Antibody side chains against a heavy metal transport/detoxification protein

A binder at this site had to meet two kinds of chemistry at once. The target, a heavy metal transport/detoxification protein from the Terrabacteria group, presented helices and loops in which charged side chains lay close to small nonpolar ones. Charges are costly to bury without a partner, whereas nonpolar surface rewards close covering.

Target sequence: MKTLKITGMSCGHCERRVKNALEEIEGVTVISVSASEDRAEVETSVEDDVLIAAIEEVGYTVTEIN

Starting antibody Fv: VH: EVQLVESGGGLVQPGGSLRLSCAASGFDLSQVRIHWVRQAPGKGLEWVAYIFSIIGKSDYADSVKGRFTISADTSKNTAYLQMNSLRAEDTAVYYCSRARRGYSESKAFAYWGQGTLVTVSS VL: DIQMTQSPSSLSASVGDRVTITCRASQAIDDELAWYQQKPGKAPKLLIYAADKLESGVPSRFSGSGSGTDFTLTISSLQPEDFATYYCQSYDLSLTFGQGTKVEIK

Folding the sequences together gives this model.
């Protein structure tokens, strides 16, 4: 499981946008997305660069992955 | 400066094939979706396909599925649209485009090439 | 897929007129709607994104409004350079354009 710290999720639909962007990636299962906690949790072996690119392409910033 | 330049358009007979190119500069093509949008003469805009190279994803409008293939060569920073089994209704100006990076703008097409004309006619 | 229906399909107007163009989505979309201007022989130009946000460099006489299924582009005082075709676009779930609205000189 990876936890992504994501800034810029200020709108009511931001969680859906992030969830959809991550689910588009083969091999990624979205566990949760929380705008209020600035995070997403995923189950994946996909490289961090791919996760970051997907999130940043829809307009948010990934600051950390643990 | 973000620029997109299409090429490869021309006259082709029905059933023929053509490959369009979209050369990008000012950004890394692999990091964003690149789209093809077409416009038949005197008609509106129709989305055709996109590629998002870093996640390995592409998709197509139903009208072109099975006939068109989008690809990219990231070492040349260029996307391609391979068009096979062409029909008269594929006659159009083909644009490549991308969104402006950033919040909610990521899907609105802020950058467009000049377009390349494909004519499918006997 | 989401269908986008523009009204009217064409209109005639004079310089200085207030022009309103509407776009209706077949399903509710959030604010993921854009408006484009296109002049003959040119690529489309983005005017409005996120339903009501003005793209950089676009004159303030252009404005957008709406949410859900009903969206409006307004030109508060039509200028000679505004005679063009205007398209709405949904970018929620699918990438769908309206059929266009041609604004012609009266």
């Amino acid at each position: 499981m990876k936890t992504l710290k994501i800034t810029g999720m200020s709108c009511g639909h931001c969680e859906r946008r992030v969830k959809n962007a991550l689910e588009e990636i083969e091999g990624v299962t979205v566990i949760s997305v929380s705008a209020s906690e600035d995070r997403a949790e995923v189950e994946t072996s996909v490289e961090d660069d791919v996760l970051i690119a997907a999130i940043e392409e829809v307009g948010y910033t990934v600051t950390e992955i643990n | 400066e973000v620029q997109l330049v299409e090429s490869g358009g021309g006259l082709v007979q029905p059933g023929g094939s053509l490959r369009l190119s979209c050369a990008a500069s000012g950004f890394d093509l692999s990091q964003v979706r690149i789209h093809w949008v077409r416009q038949a003469p005197g008609k509106g805009l129709e989305w055709v396909a996109y590629i998002f190279s870093i996640i390995g994803k592409s998709d197509y409008a139903d009208s072109v599925k099975g006939r068109f293939t989008i690809s990219a060569d990231t070492s040349k920073n260029t996307a391609y649209l391979q068009m096979n089994s062409l029909r008269a209704e594929d006659t159009a100006v083909y644009y490549c485009s991308r969104a402006r990076r950033g919040y909610s703008e990521s899907k609105a097409f802020a950058y467009w090439g000049q377009g390349t004309l494909v004519t499918v006619s006997s | 897929d989401i269908q986008m229906t523009q009204s009217p399909s064409s209109l005639s107007a004079s310089v200085g007129d207030r022009v309103t163009i509407t776009c209706r989505a077949s399903q509710a979309i959030d604010d993921e709607l854009a408006w484009y201007q296109q002049k003959p022989g040119k690529a489309p130009k983005l005017l409005i994104y996120a339903a009501d946000k003005l793209e950089s460099g676009v004159p303030s006489r252009f404005s957008g409004s709406g949410s859900g299924t009903d969206f409006t582009l307004t030109i508060s005082s039509l200028q000679p350079e505004d005679f063009a075709t205007y398209y709405c676009q949904s970018y929620d779930l699918s990438l769908t354009f309206g059929q266009g609205t041609k604004v012609e000189i009266k």

All structures and binding outcomes here were computed, and none was measured. Numbering runs sequentially along each chain. Binder residues carry the label VH or VL, and residues without either belong to the target.

At the start, VH R33 formed salt bridges with E24 and E57, while CDR-H2 covered I25, V50, A53 and A54. CDR-H3 reached V58 and Y60, and acidic VL residues faced H13, R16 and R17. Each mutant was built from, and compared with, the best design so far.

The first mutant was VH G102→V + VL D92→E. The glycine, in CDR-H3, had grazed V58 and G59, and the aspartate, in CDR-L3, had paired with R16. The predicted hold on the target was about unchanged, and neither mutation was kept. The longer glutamate preserved the charge and the salt bridge, while valine only brushed G59.

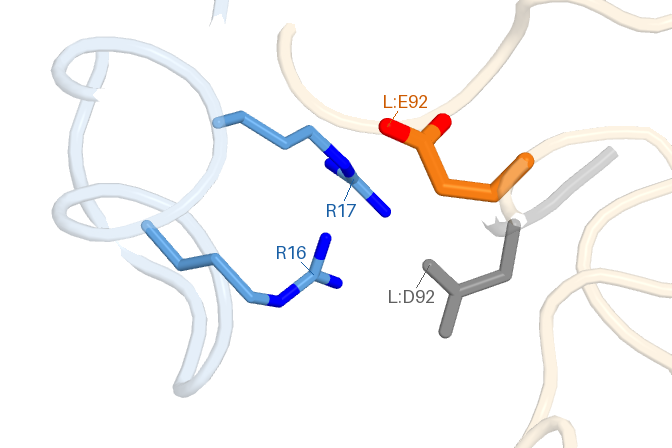
VL D92→E near target R16 and R17, with the old side chain gray, the new one orange and target residues blue. Here and below, any dashes link polar atoms that lie close in one sampled model; the text counts only contacts that most of the models share.

VH I55→N + VH G102→N replaced a CDR-H2 isoleucine that had rested against I25 and V50, along with the same glycine. Predicted affinity worsened sharply, and no reliable complex emerged. A polar amide would be a poor cover for those aliphatic side chains, although the second mutation could have contributed.

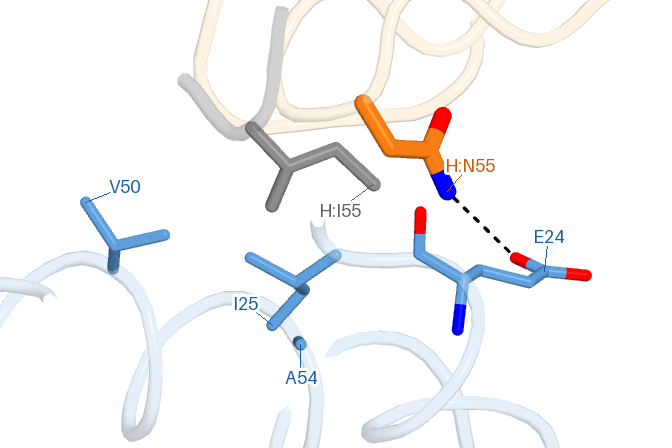
VH I55→N near target E24, I25, V50 and A54.

In VH F52→I + VH S106→V, the original CDR-H2 ring had lain over A54 and E57, and the CDR-H3 serine against V58. Introducing the pair greatly lowered predicted affinity and left the binder's placement uncertain. Isoleucine may have been unable to reproduce the ring's flat surface, or valine may have crowded the serine's space.

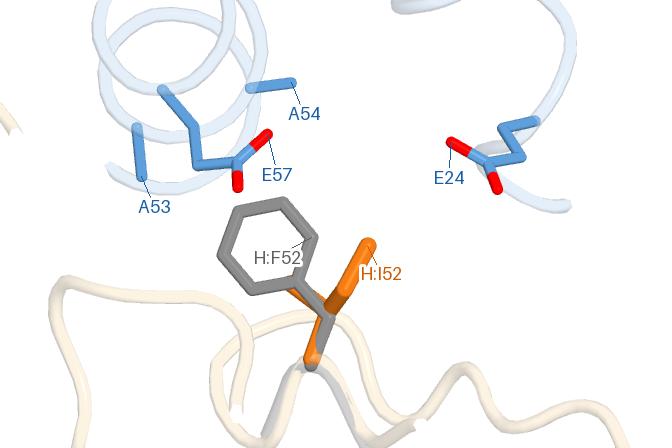
VH F52→I, laid onto the earlier design's pose, with target E24, A53, A54 and E57.

VH R33→N + VH Y103→L removed the CDR-H1 arginine that bridged E24 and E57 and the CDR-H3 tyrosine that leaned on Y60. It seemed from the prediction that this left affinity lower. No dependable pose was found, but asparagine lacks arginine's charge and reach, and leucine cannot supply an aromatic face.

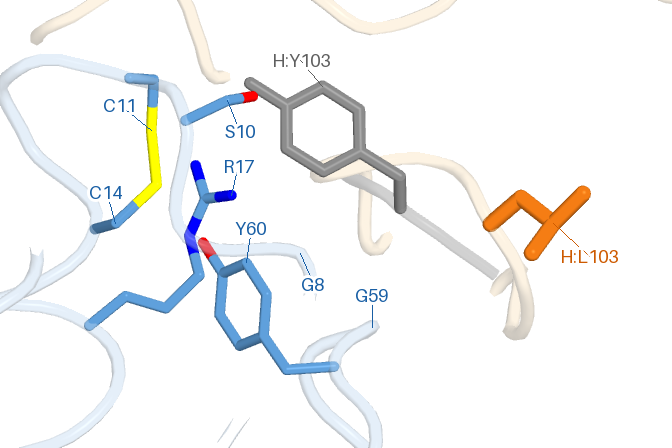
VH Y103→L with nearby target residues including R17, G59 and Y60.

VH F52→W + VH Y103→D changed the rings that had touched A54 and E57, and Y60, respectively. Relative to the best design so far, this mutant was predicted to bind far worse, and its position on the target was unresolved. Tryptophan may have been too bulky, while aspartate put a short, charged group where a broad ring had been.

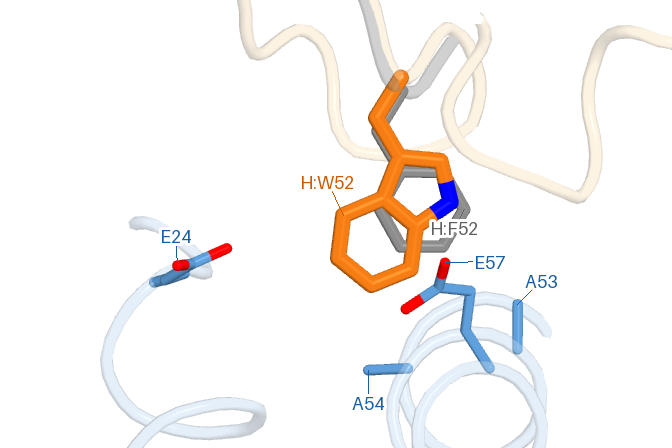
VH F52→W near target E24, A53, A54 and E57.

VH Q31→K + VH S104→G altered a CDR-H1 glutamine that had skimmed A53 and E57 and a CDR-H3 serine that had skimmed R17 and V58. The pair boosted predicted binding and was carried forward. Lysine kept the same light contacts, and glycine also brushed G59 and Y60. Positive charge near an acidic helix might have helped, as might a more flexible loop.

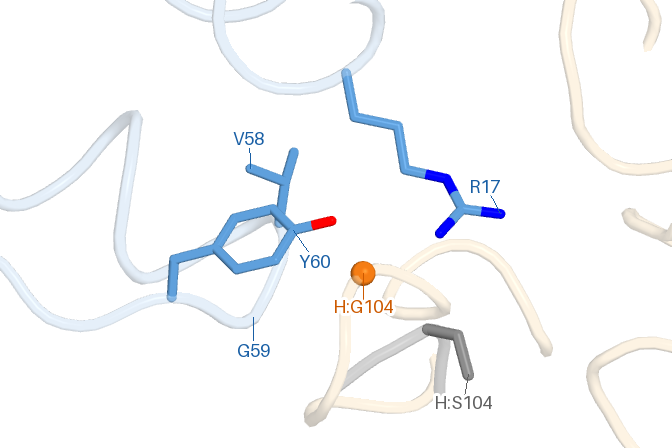
VH S104→G near target R17, V58, G59 and Y60.

VH S58→T + VH G104→S changed a CDR-H2 serine with no lasting target contact and reversed the glycine that grazed R17 and V58 through Y60. The modelled hold stayed about the same, and the mutant was set aside. Threonine stayed clear of the target, and serine again brushed only R17 and V58. This suggested that the glycine was not essential to the preceding gain.

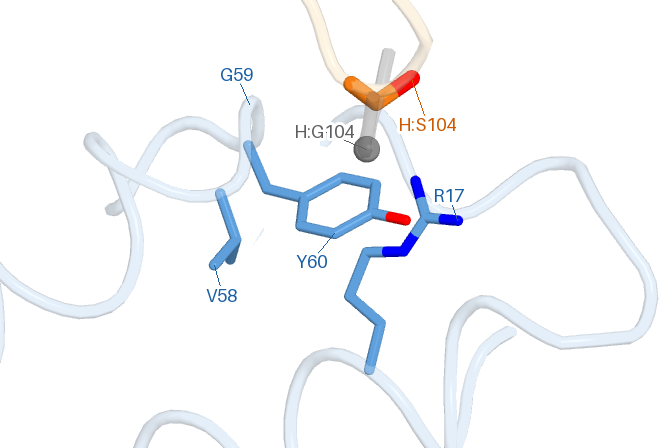
VH G104→S near target R17, V58, G59 and Y60.

VH R100→K + VH G102→S + VH F109→K lay entirely within CDR-H3, where only the glycine had touched the target, lightly, at G59. Predicted affinity improved, and this became the best design so far. Neither lysine engaged the target, and serine only grazed V58 and G59. Elsewhere, VH R101 paired with E57, VH Y103 settled against R17, and VL D30 paired with R16. The mutations may together have repositioned the loop and its neighbors.

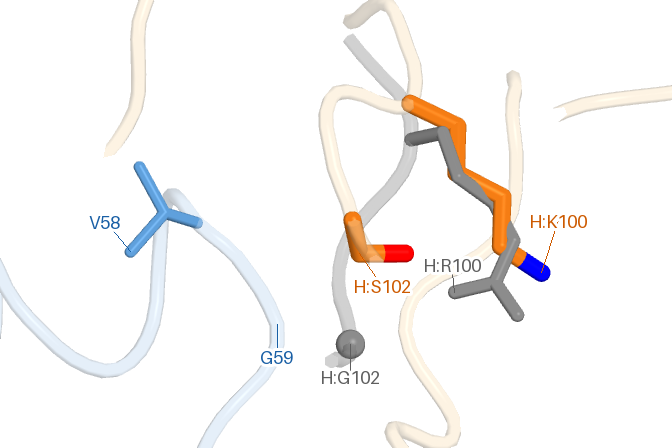
VH G102→S and VH R100→K with target V58 and G59, the old binder laid onto the new pose.

VH R33→K + VH F52→Y made conservative substitutions at the arginine paired with E24 and E57 and the ring over A54 and E57. Introducing them cut predicted affinity severely. Lysine scarcely reached the glutamates, tyrosine kept E57 but lost A54, and the VH R101 salt bridge disappeared. Charge alone apparently could not replace arginine's broad guanidinium group, and the added hydroxyl may have displaced the ring.

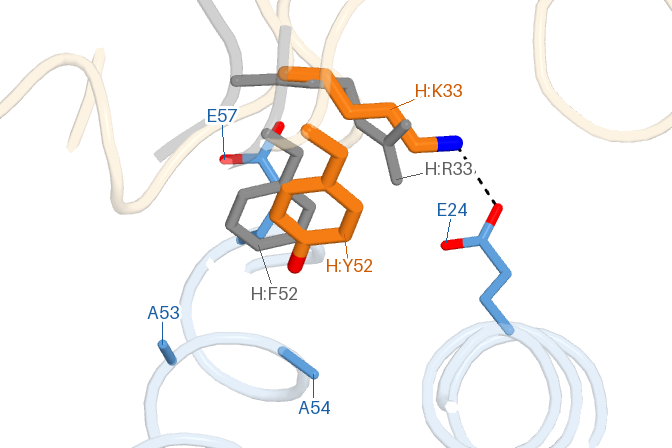
VH F52→Y and VH R33→K near target E24, A53, A54 and E57.

In VH S102→H + VL D30→Y, the serine had brushed V58 and G59, while the CDR-L1 aspartate had hydrogen-bonded to H13 and paired with R16 and R17. Computed affinity seemed to remain about where it was, so neither was retained. Histidine lay against R17 and hydrogen-bonded to it, tyrosine covered H13 and R16, and VH Y50 gained a hydrogen bond to E24. These contacts plausibly offset the lost salt bridges.

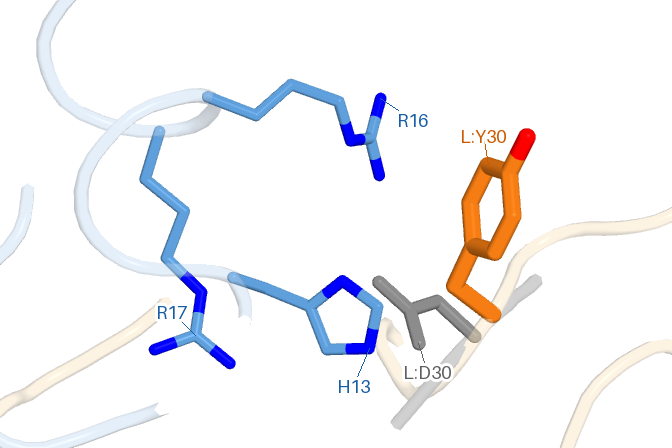
VL D30→Y near target H13, R16 and R17.

VH V32→I + VH Y103→H + VL E32→K replaced a CDR-H1 valine that grazed E57, the tyrosine against R17, and a CDR-L1 glutamate salt-bridged to R17. The mutant was expected to bind worse than the best design so far. Isoleucine made firmer contact with E57, but histidine shifted to G8, and VH R101 lost its salt bridge. The lysine put positive charge beside R17, making repulsion a likely contributor.

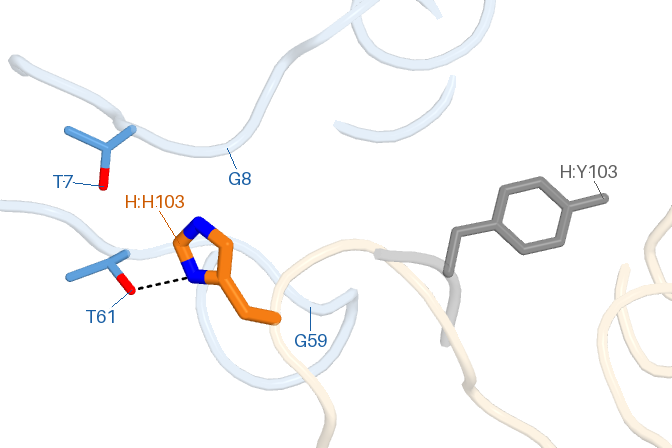
VH Y103→H with target T7, G8, G59 and T61, the old binder laid onto the new pose.

VH S102→D + VH E105→Y changed CDR-H3 residues that had lightly touched V58 and G59, and G8, respectively. This did not appreciably alter predicted binding, and the pair was dropped. Aspartate remained peripheral, tyrosine rested on G8, and VL D92 paired with R16. Added contact at this edge apparently brought little net benefit.

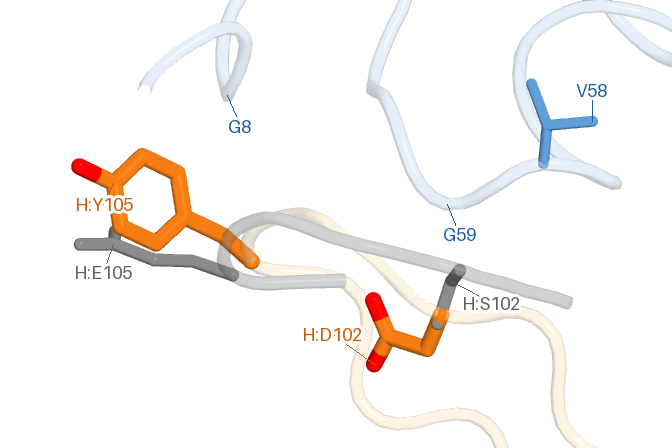
VH E105→Y and VH S102→D near target G8, V58 and G59.

VL L93→G + VL S94→Y changed adjacent CDR-L3 residues, neither in sustained contact with the target. The predicted hold was stronger, and both mutations were carried forward. The new residues also stayed off the target. VH R33 gained a backbone hydrogen bond with E57, while VH R101 lost its salt bridge there. The contacts did not explain the gain, which may have been indirect.

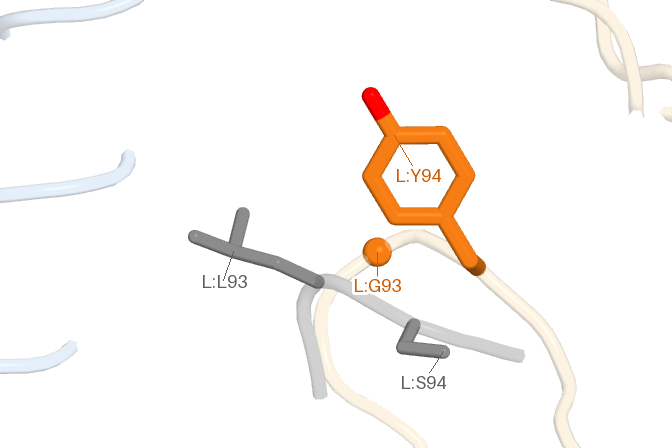
VL L93→G and VL S94→Y, the old binder laid onto the new pose, with no target residue close enough to draw.

In VH K31→R + VH S102→R, the lysine had been in glancing contact with D49 and A53, and the serine with G59. Predicted affinity was roughly maintained, and the best design so far stood. VH R31 paired with D49 and E56 and lay against A53, but VH R102 brought like charge near R17. VH I54 also lost D49, and VH S106 lost G59. Gains and losses may have cancelled.

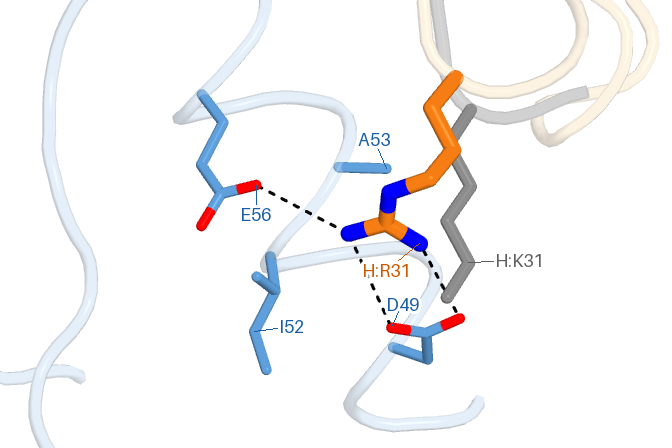
VH K31→R near target D49, I52, A53 and E56.

VH F52→L + VH R101→Y replaced the ring, now spanning A53, A54 and E57, and a CDR-H3 arginine that brushed E57 and V58. Introducing these lowered predicted affinity greatly. Leucine retained only E57, tyrosine grazed V58 and G59, and the VH I54 contact with D49 and VH S106 contact with G59 were lost. Hydrophobicity without the ring's shape seemed insufficient to cover the alanines.

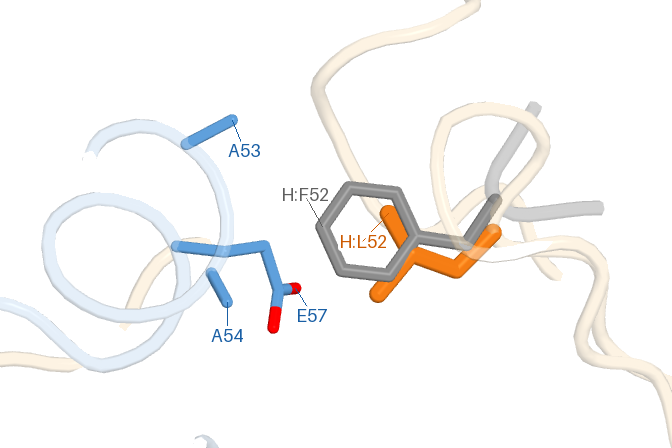
VH F52→L near target A53, A54 and E57.

VH I55→W + VH S106→G changed the isoleucine resting on E24 and I25 and the serine against G59. The prediction appeared to leave affinity much lower. Tryptophan reached V50 as well, but VH F52 lost A54, and glycine had no stable contact. The large indole may have pried the neighboring ring away, and losing the serine may have added to the cost.

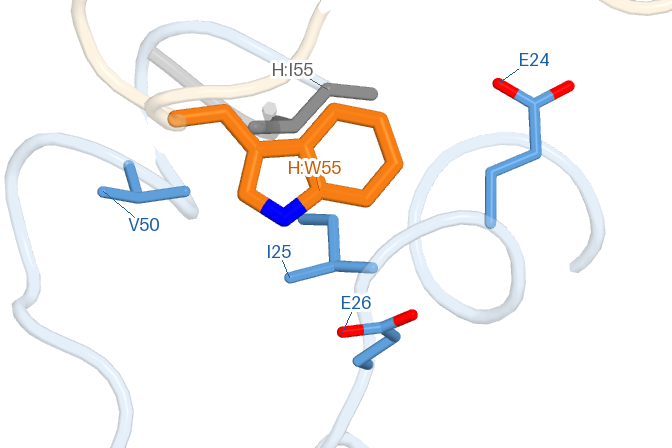
VH I55→W near target E24, I25, E26 and V50.

VH F52→P + VH Y103→I + VL Y91→K removed the ring over A53, A54 and E57, the tyrosine against R17, and a CDR-L3 tyrosine that made no regular target contact. Against the best design so far, this mutant was predicted to bind far worse, with no trustworthy binding geometry. Both contacting rings were gone, and proline could also have distorted CDR-H2.

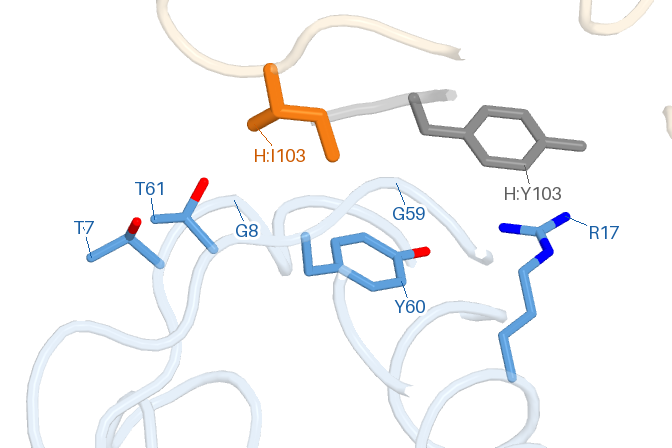
VH Y103→I, laid onto the earlier design's pose, with target residues including G8, R17, G59 and Y60.

The best design overall carried VH Q31→K + VH R100→K + VH G102→S + VH S104→G + VH F109→K + VL L93→G + VL S94→Y. It was predicted to bind far better than the start, with a confidently modelled interface.

Final sequence: VH: EVQLVESGGGLVQPGGSLRLSCAASGFDLSKVRIHWVRQAPGKGLEWVAYIFSIIGKSDYADSVKGRFTISADTSKNTAYLQMNSLRAEDTAVYYCSRAKRSYGESKAKAYWGQGTLVTVSS VL: DIQMTQSPSSLSASVGDRVTITCRASQAIDDELAWYQQKPGKAPKLLIYAADKLESGVPSRFSGSGSGTDFTLTISSLQPEDFATYYCQSYDGYLTFGQGTKVEIK

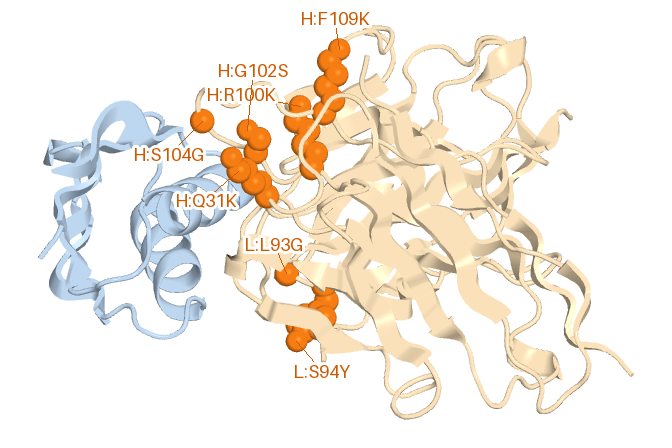
The final complex, with the target pale blue, the binder pale orange and side chains differing from the start as orange spheres.

The predictions favored phenylalanine at VH 52 over A53, A54 and E57, flanked by isoleucines at VH 54 and VH 55 covering V50 and I25. They also favored arginine at VH 33 between E24 and E57, tyrosine at VH 103 against R17, and a small serine at VH 106 beside G59. Every mutant that replaced VH R33, F52, I55, Y103 or S106 fared worse, although none changed one residue alone.

Acidic side chains at VL 30, 31 and 32 suited the basic patch of R16 and R17, though tyrosine appeared tolerable at VL 30. VH 102 accepted varied chemistry, and the predicted gains came from mutants that changed peripheral or noncontacting residues. The modelled site argued against placing positive charge beside R17, shortening the arginine that met the glutamates, or changing the size and polarity of the side chains covering the nonpolar patch.